Designing a nanobody against a Sphingomonadales Rieske protein

An aspartate in the target's N-terminal loop is the landmark of this site, which also takes in other acidic side chains, a stretch of β-strand and several neighbouring loops. The target is a Rieske (2Fe-2S) protein from Sphingomonadales, and the binder is a nanobody. All structures and outcomes here are computed predictions that have not been verified by experiment.

Target: MIKDAETVKIAVAPLTDIPENGTRTFALHGKSVLVARTPAGVFAIENRCSHALQALEGGKLKGFHIFCPAHGVRFDMRDGSAMGRLTKLPINVWDVEIIDGVIHIGIDVE

Starting nanobody: QVQLVETGGGLVQPGGSLRLSCTASGFIGNFNRWTWYRQAPGKQRELVAVIRGPGGETNYTDSVRGRFTISRDNTKNMVYLQMNSLKPEDTAVYYCNVFSSDSWGQGTQVTVSS

This is the structural model for those sequences.
């Protein structure tokens, strides 16, 4: 029998609360979750760069990537993977779906 | 509403291999957690494999561990199930799913004949 981490689906805000080509941070189950709204999609990622442990809020958005404000480490917001040479440590990402104009995020809980 | 399409099923002899594919479309958002389920005749749908997390962490039900491999391609919104060393008890309709979705595809039939 397979056991999977329990996921809580949380309606957090209308999509219109997120600036186009911008971000907004939410506190969800003790996690700082950054929601990015881009022409390439809507993503929910950990608001902490794995390289410098600094907030990713305020980082540049390009396509499905976000650049850490500290050292410009690039993360793929689809799966959290780090690009380049400064770190190989990914960041957490969470599933997001827009349902009836409202952002829903799937958060893993213990 | 997300739409899921499974392909790659078929008839295969015991010991054979198949690779299943699943495409997700018709949604706004991003899915990082993908699952495969299967349903044999007269039985409940059971979880077979999961891939999740930024590193693509995988887990499997005991009866398929070591024989099946789940993988994903987030750039194509696809998930795969490589099935090796197939056994008659693997005969079922296989379904993929994403993010606690209530939507299901038609599934793809896998038949392992002795």
């Amino acid at each position: 029998m397979i056991k999977d981490a329990e996921t809580v689906k949380i309606a957090v805000a209308p999509l219109t609360d997120i600036p186009e080509n911008g971000t907004r941070t939410f506190a969800l189950h003790g996690k700082s979750v950054l929601v990015a709204r881009t022409p390439a999609g809507v993503f929910a990622i950990e608001n902490r760069c794995s390289h410098a442990l600094q907030a990713l809020e305020g980082g540049k958005l390009k396509g499905f990537h976000i650049f850490c404000p500290a050292h410009g480490v690039r993360f793929d917001m689809r799966d959290g993977s780090a690009m380049g040479r400064l770190t190989k440590l990914p960041i957490n990402v969470w599933d997001v779906e827009i349902i009836d104009g409202v952002i829903h995020i799937g958060i893993d809980v213990e | 509403q997300v739409q899921l399409v499974e392909t790659g099923g078929g008839l295969v002899q015991p010991g054979g291999s198949l690779r299943l594919s699943c495409t997700a479309s018709g949604f706004i958002g991003n899915f990082n957690r993908w699952t495969w389920y299967r349903q044999a005749p007269g039985k409940q749908r059971e979880l077979v494999a999961v891939i999740r997390g930024p590193g693509g962490e995988t887990n499997y039900t005991d009866s398929v561990r070591g024989r099946f491999t789940i993988s994903r391609d987030n750039t194509k919104n696809m998930v795969y199930l490589q099935m090796n060393s197939l056994k008659p008890e693997d005969t079922a309709v296989y379904y993929c799913n994403v993010f606690s979705s209530d939507s299901w595809g038609q599934g793809t039939q896998v038949t392992v004949s002795s």

Numbering is sequential along each chain, with no antibody scheme. Substitutions are always in the binder, and each round is compared with the current lead, initially the starting nanobody.

Round 1. Phe31→Tyr/Asn59→Ser. In CDR1, Phe31 rests against the target's Asp95 and Glu97, while Asn59 in CDR2 touches target Ile2 and hydrogen-bonds to the Lys3 backbone. Given this pair, the binder will likely bind much worse. No reliable complex emerges, so the blame could lie with the added hydroxyl, the shortened side chain at 59, or both.

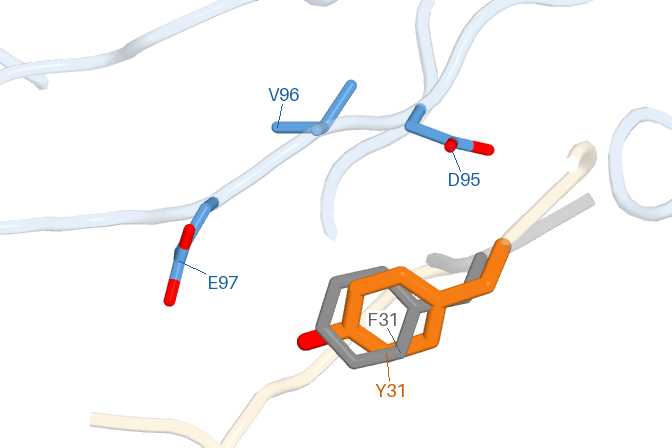
Phe31→Tyr beside target Asp95, Val96 and Glu97, with the old side chain gray, the new one orange and target residues blue. Each close-up shows one of several predicted models, with close polar atoms joined by dashes; the text counts only contacts that most of the models share.

Round 2. Phe31→Val. This time the ring lying on target Asp95 and Glu97 is replaced on its own. Modelling suggests far poorer binding, and the binder's placement becomes uncertain. A short, branched valine probably cannot cover the surface that the flat ring spans.

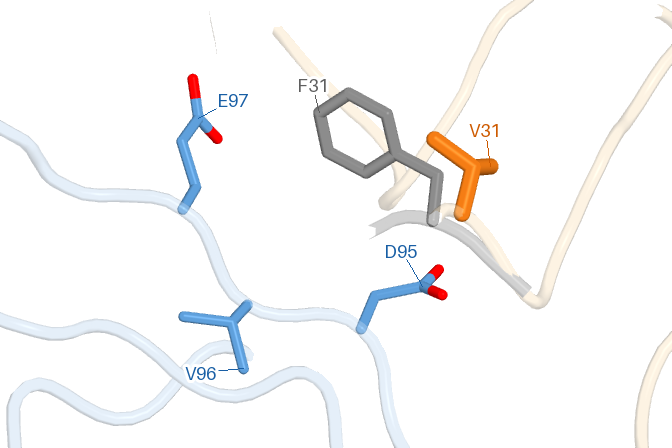
Phe31→Val near target Asp95, Val96 and Glu97.

Round 3. Phe27→Glu/Ile28→Val/Gly29→Leu/Asn30→Gln. In CDR1, Phe27 grazes target Glu97, and Gly29 grazes Val42, Val96 and Glu97. Ile28 and Asn30 pair their backbones with target Ile98 and Val96 respectively, and Asn30 also reaches Phe43 and the Arg78 backbone. When these substitutions enter the current lead, predicted binding declines sharply. The model finds no convincing pose. Disturbed backbone pairing is a plausible cause, though no single change can be blamed.

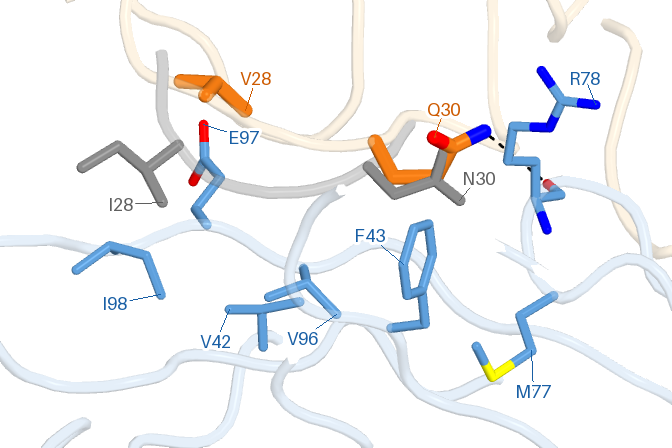
Asn30→Gln and Ile28→Val among target Val42, Phe43, Arg78, Val96 and Ile98.

Round 4. Gly29→Leu/Pro54→Ala. Gly29 lies close to the target's Val96 and Glu97, and Pro54 in CDR2 sits on its Pro90, Ile91 and Asn92. For this variant, predicted affinity falls steeply, with no trustworthy structure to inspect. Leucine may crowd CDR1, or alanine may loosen CDR2.

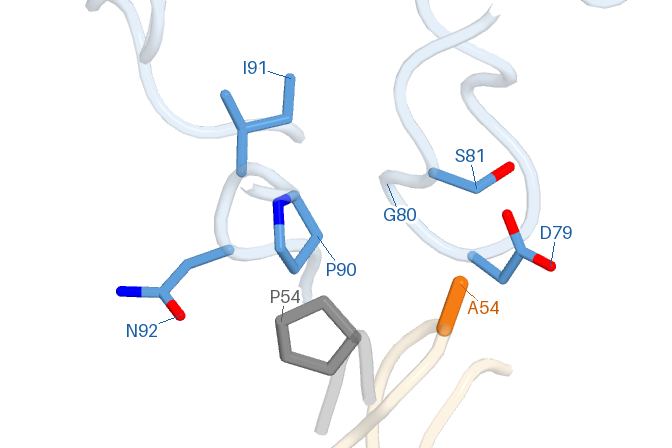
Pro54→Ala near target Pro90, Ile91 and Asn92.

Round 5. Pro54→Tyr. Here only the proline on the target's Pro90–Asn92 loop changes. The mutant shows enhanced predicted binding and becomes the current lead. Tyr54 lies against a different loop, at target Asp79 and Ser81, which the longer side chain presumably helps it reach. Elsewhere, binder Val2 gains a backbone hydrogen bond to target Glu97, Ile28 meets target Val42, and Arg52 bonds to the backbone of target Ala5, so a small overall shift may contribute.

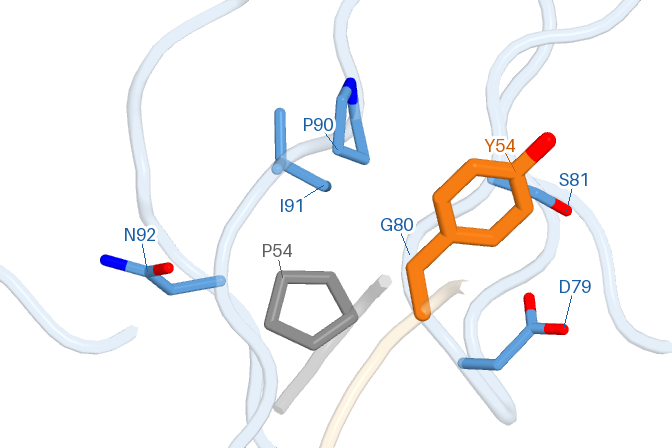
Pro54→Tyr with target Asp79, Ser81 and Pro90 to Asn92.

Round 6. Ser100→Tyr/Ser101→Asn. Both CDR3 serines only brush the target's Lys9. With this pair included, the binder is expected to fall far short of the current lead. It no longer docks convincingly. Added bulk may be the trouble, but such faint original contacts explain little.

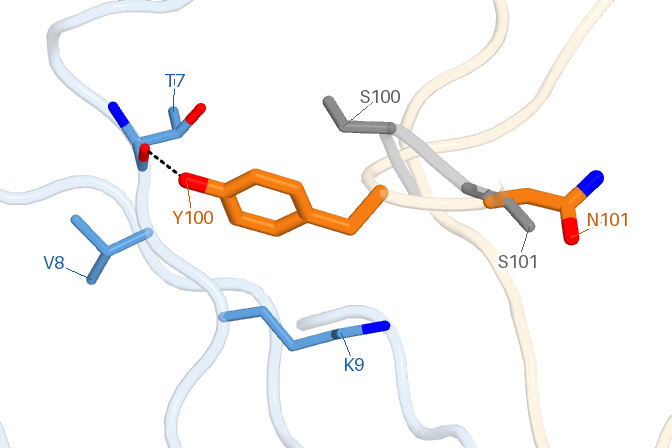
Ser100→Tyr and Ser101→Asn beside target Thr7, Val8 and Lys9.

Round 7. Gly29→Lys/Val50→Met. Gly29 skims target Val42, Val96 and Glu97, while Val50 in CDR2 leans on target Ile2 and Asp4. If the binder takes both, it will likely bind far more weakly. No dependable pose results. Lysine might seem suited to the nearby glutamate, but either enlarged side chain could lack room.

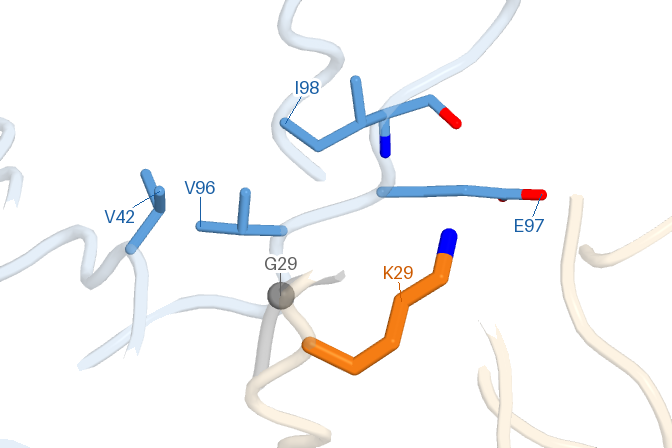
Gly29→Lys near target Val42, Val96, Glu97 and Ile98.

Round 8. Tyr54→Ala/Gly55→Arg/Glu57→Thr/Ser100→Arg. Tyr54 contacts target Asp79 and Ser81, Gly55 and Glu57 have no lasting partners, and Ser100 brushes target Lys9. The calculation points to much poorer binding. Arg100 forms a salt bridge with target Asp4, but Ala54 and Arg55 make only glancing contacts, Thr57 stays free, and the hydrogen bonds gained in round 5 disappear. Those losses probably outweigh the new charge pair.

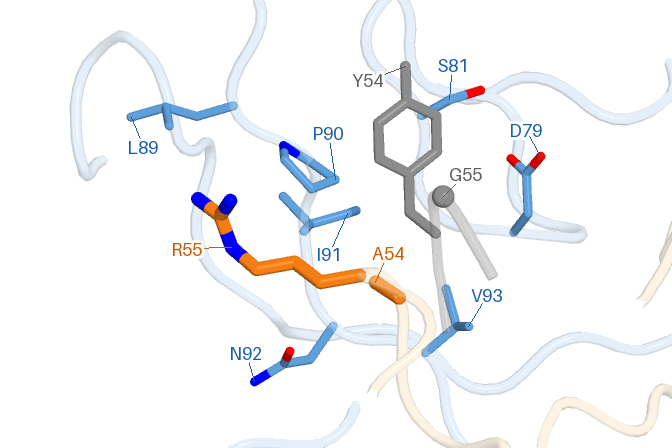
Tyr54→Ala and Gly55→Arg near target Asp79, Ser81, Pro90 and Asn92.

Round 9. Ile28→Glu/Arg33→Lys/Arg52→Lys/Ser101→Arg. Ile28 touches target Val42 and Ile98, and Ser101 skims Lys9. Both arginines form salt bridges with target Asp4, and Arg52 also reaches Asp108 and the Ala5 backbone. With these substitutions in place, predicted binding improves, and all four are carried forward. Lys33 bridges target Asp4 and Asp108 and hydrogen-bonds to Thr7 and the Ala5 backbone, while Lys52 keeps only Asp108. Arg101 pairs with target Glu97, and Glu28 preserves the backbone bond to Ile98. Better-placed positive charges on this acidic surface are a likely explanation, although individual contributions are unresolved.

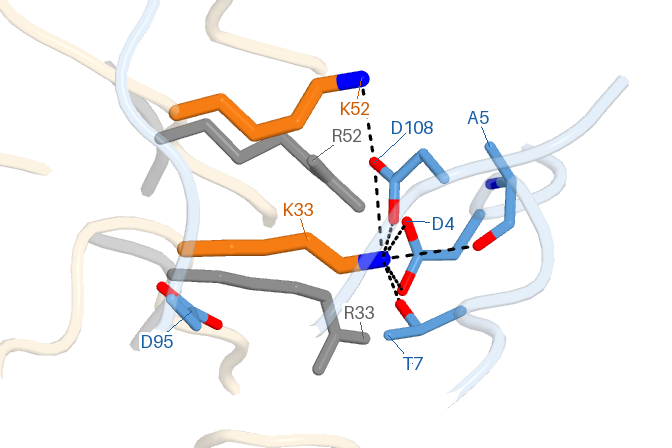
Arg33→Lys and Arg52→Lys with target Asp4, Ala5, Thr7, Asp95 and Asp108.

Round 10. Ser100→Ala. The serine now makes light contact with target Thr7 and Lys9. Predicted affinity for this variant stays about level, and the current lead is kept. Alanine makes the same faint contacts, suggesting that the hydroxyl adds little.

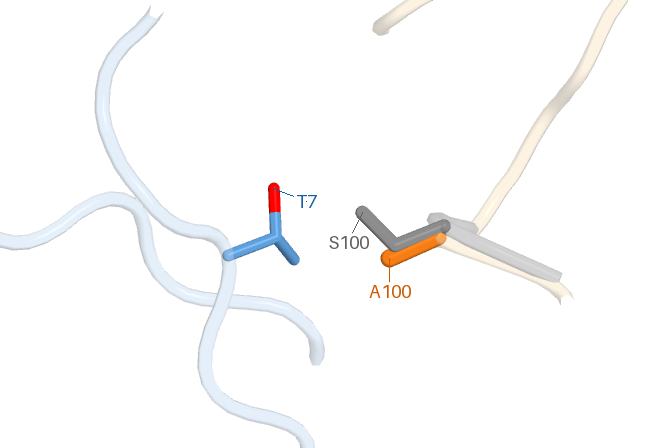
Ser100→Ala beside target Thr7.

Round 11. Gly29→Thr/Tyr54→Ile. Gly29 still borders the target's Val96 and Glu97. Tyr54 lies on target Asp79 and Ser81, and since round 9 also shares a backbone hydrogen bond with Asp79. This mutant's predicted binding is greatly diminished, and its pose is unreliable. Both new residues are β-branched, which could strain either loop.

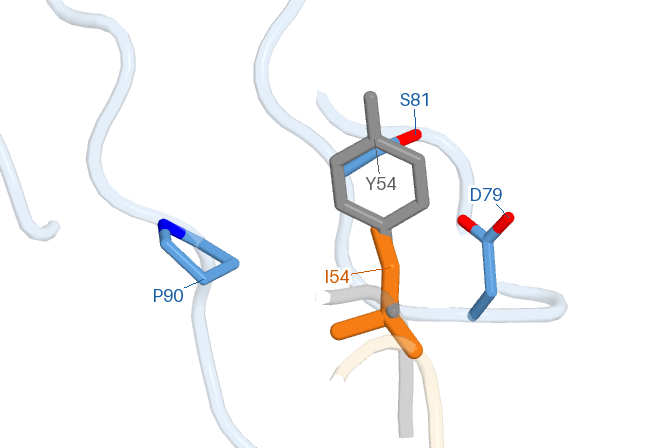
Tyr54→Ile near target Asp79, Ser81 and Pro90.

Round 12. Phe99→Val. This CDR3 residue nestles among target Lys9, Asp95, Glu97, His104 and Ile105, with a backbone hydrogen bond to Lys9. As long as valine is there, the binder is predicted to underperform the current lead. Val99 reaches only target Thr7, and Tyr54 loses its backbone bond to target Asp79. The large ring apparently fills a space that valine cannot.

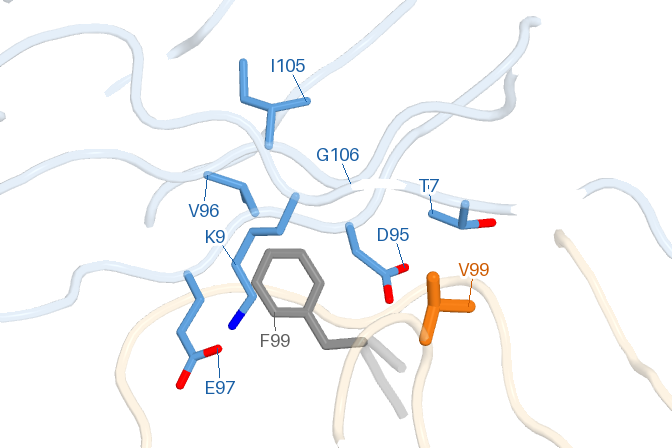
Phe99→Val among target Thr7, Lys9, Asp95, Glu97 and Ile105.

Round 13. Phe99→Asn/Arg101→Tyr. Phe99 provides the broad contact just described, and Arg101 the salt bridge to target Glu97. A binder given these two will likely bind much worse. Asn99 hydrogen-bonds to target Thr7, Tyr101 merely leans on Glu97, and Tyr54 shifts toward target Ile91 and Asn92. Losing both the ring and the charge pair probably accounts for the drop.

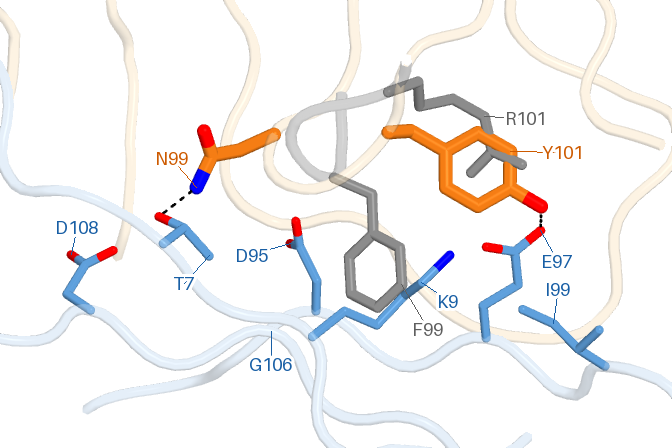
Phe99→Asn and Arg101→Tyr near target Thr7, Lys9, Asp95 and Glu97.

Round 14. Gly29→Ser. The glycine has only slight contact with target Val42, Val96 and Glu97. Modelling this substitution suggests far weaker binding. Ser29 gains little, and neighbouring Glu28 loses its backbone bond to target Ile98. The pairing seems to need glycine's small size or conformational freedom, which fits the poor predictions whenever leucine, lysine or threonine occupied this position.

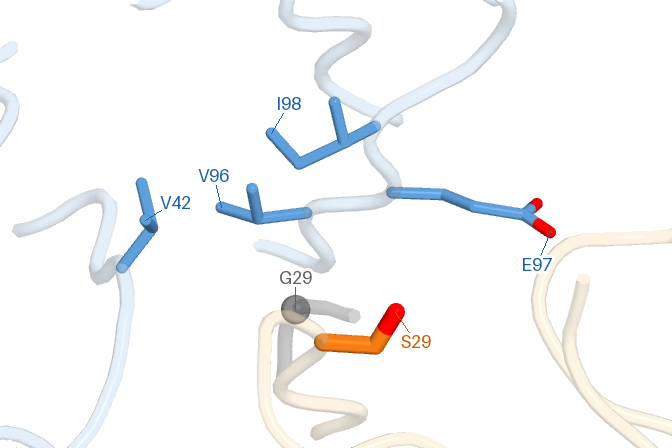
Gly29→Ser beside target Val42, Val96, Glu97 and Ile98.

Round 15. Gly55→Arg. This CDR2 glycine has no persistent partner on the target. When arginine is introduced, predicted binding holds about steady, and the current lead stands. Arg55 finds no partner either, so it presumably faces solvent.

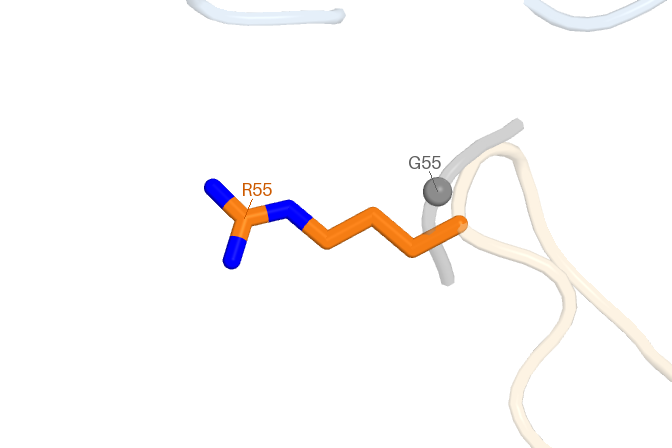
Gly55→Arg, with no target residue close enough to draw.

Round 16. Tyr54→Pro/Gly55→Arg. Tyr54 contacts target Asp79 and Ser81, while Gly55 is free. For this variant, predicted affinity rises, and it becomes the current lead. Pro54 returns to target Pro90, Ile91 and Asn92, and Arg55 now rests on Pro90. Binder Lys52 picks up target Asp4, and framework Asn74 and Thr75 engage target Arg78. Since arginine alone was neutral, proline may be positioning it. However, proline was not tested alone in this background, and its advantage could also depend on the round 9 substitutions.

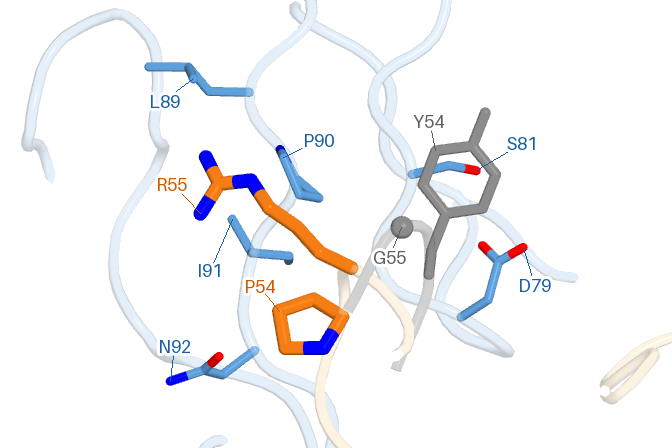
Tyr54→Pro and Gly55→Arg with target Asp79, Ser81, Pro90, Ile91 and Asn92.

Round 17. Asn30→Gln/Phe31→Trp/Asn59→Arg/Ser100→Thr. Asn30 engages target Phe43, Arg78 and Val96, and Phe31 covers Asp95 and Glu97. Asn59 bonds to the target's Lys3 backbone, and Ser100 brushes Thr7 and Lys9. Predicted binding of this mutant is severely reduced, with no credible pose. Every replacement is larger, so crowding is plausible, but its source cannot be identified.

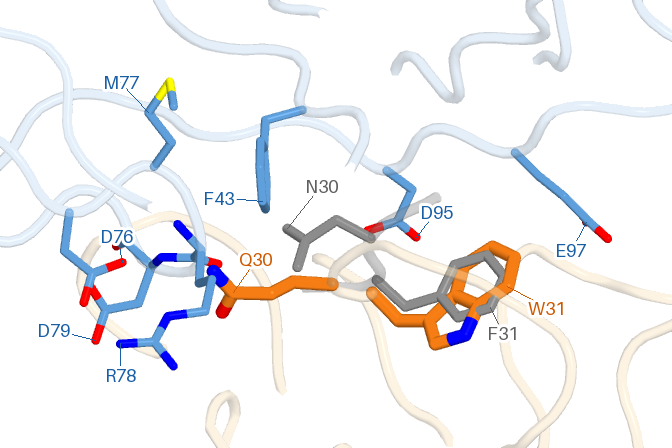
Asn30→Gln and Phe31→Trp laid onto the earlier design's pose, near target Phe43, Arg78, Asp95 and Glu97.

The best design overall comes from round 16 and is predicted, with a confidently modelled interface, to bind far better than the start. Its net changes are Ile28→Glu/Arg33→Lys/Arg52→Lys/Gly55→Arg/Ser101→Arg.

Final nanobody: QVQLVETGGGLVQPGGSLRLSCTASGFEGNFNKWTWYRQAPGKQRELVAVIKGPRGETNYTDSVRGRFTISRDNTKNMVYLQMNSLKPEDTAVYYCNVFSRDSWGQGTQVTVSS

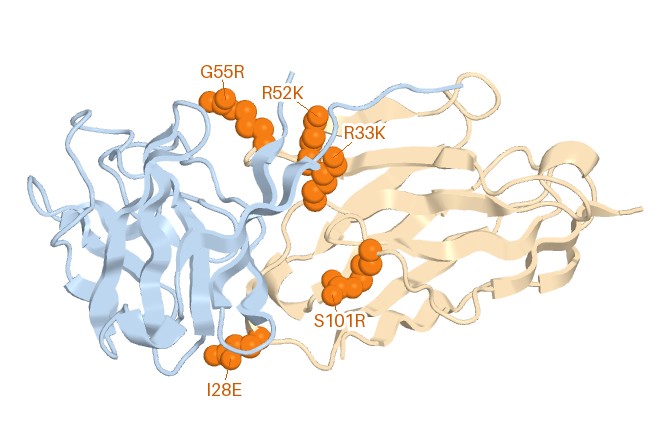
The final complex, with the target pale blue, the binder pale orange and side chains that differ from the start as orange spheres.

So what does this target want? The predictions favor a CDR1 whose backbone runs along target Asp95 to Ile98, with glycine at binder position 29, Asn30 reaching toward target Phe43 and Arg78, and phenylalanine at 31. They also favor a large ring at binder position 99, among target Lys9, Asp95, Glu97 and His104. As a group, positive side chains appear to suit the acidic surface: lysines at 33 and 52 for target Asp4 and Asp108, and arginine at 101 for Glu97.

Binder position 54 depends on context, with tyrosine preferred early and proline plus Arg55 preferred in the end, while position 100 accepts serine or alanine. The predictions argue against adding a side chain at 29, shrinking Phe31 or Phe99, and giving up established packing and hydrogen bonds for a new salt bridge.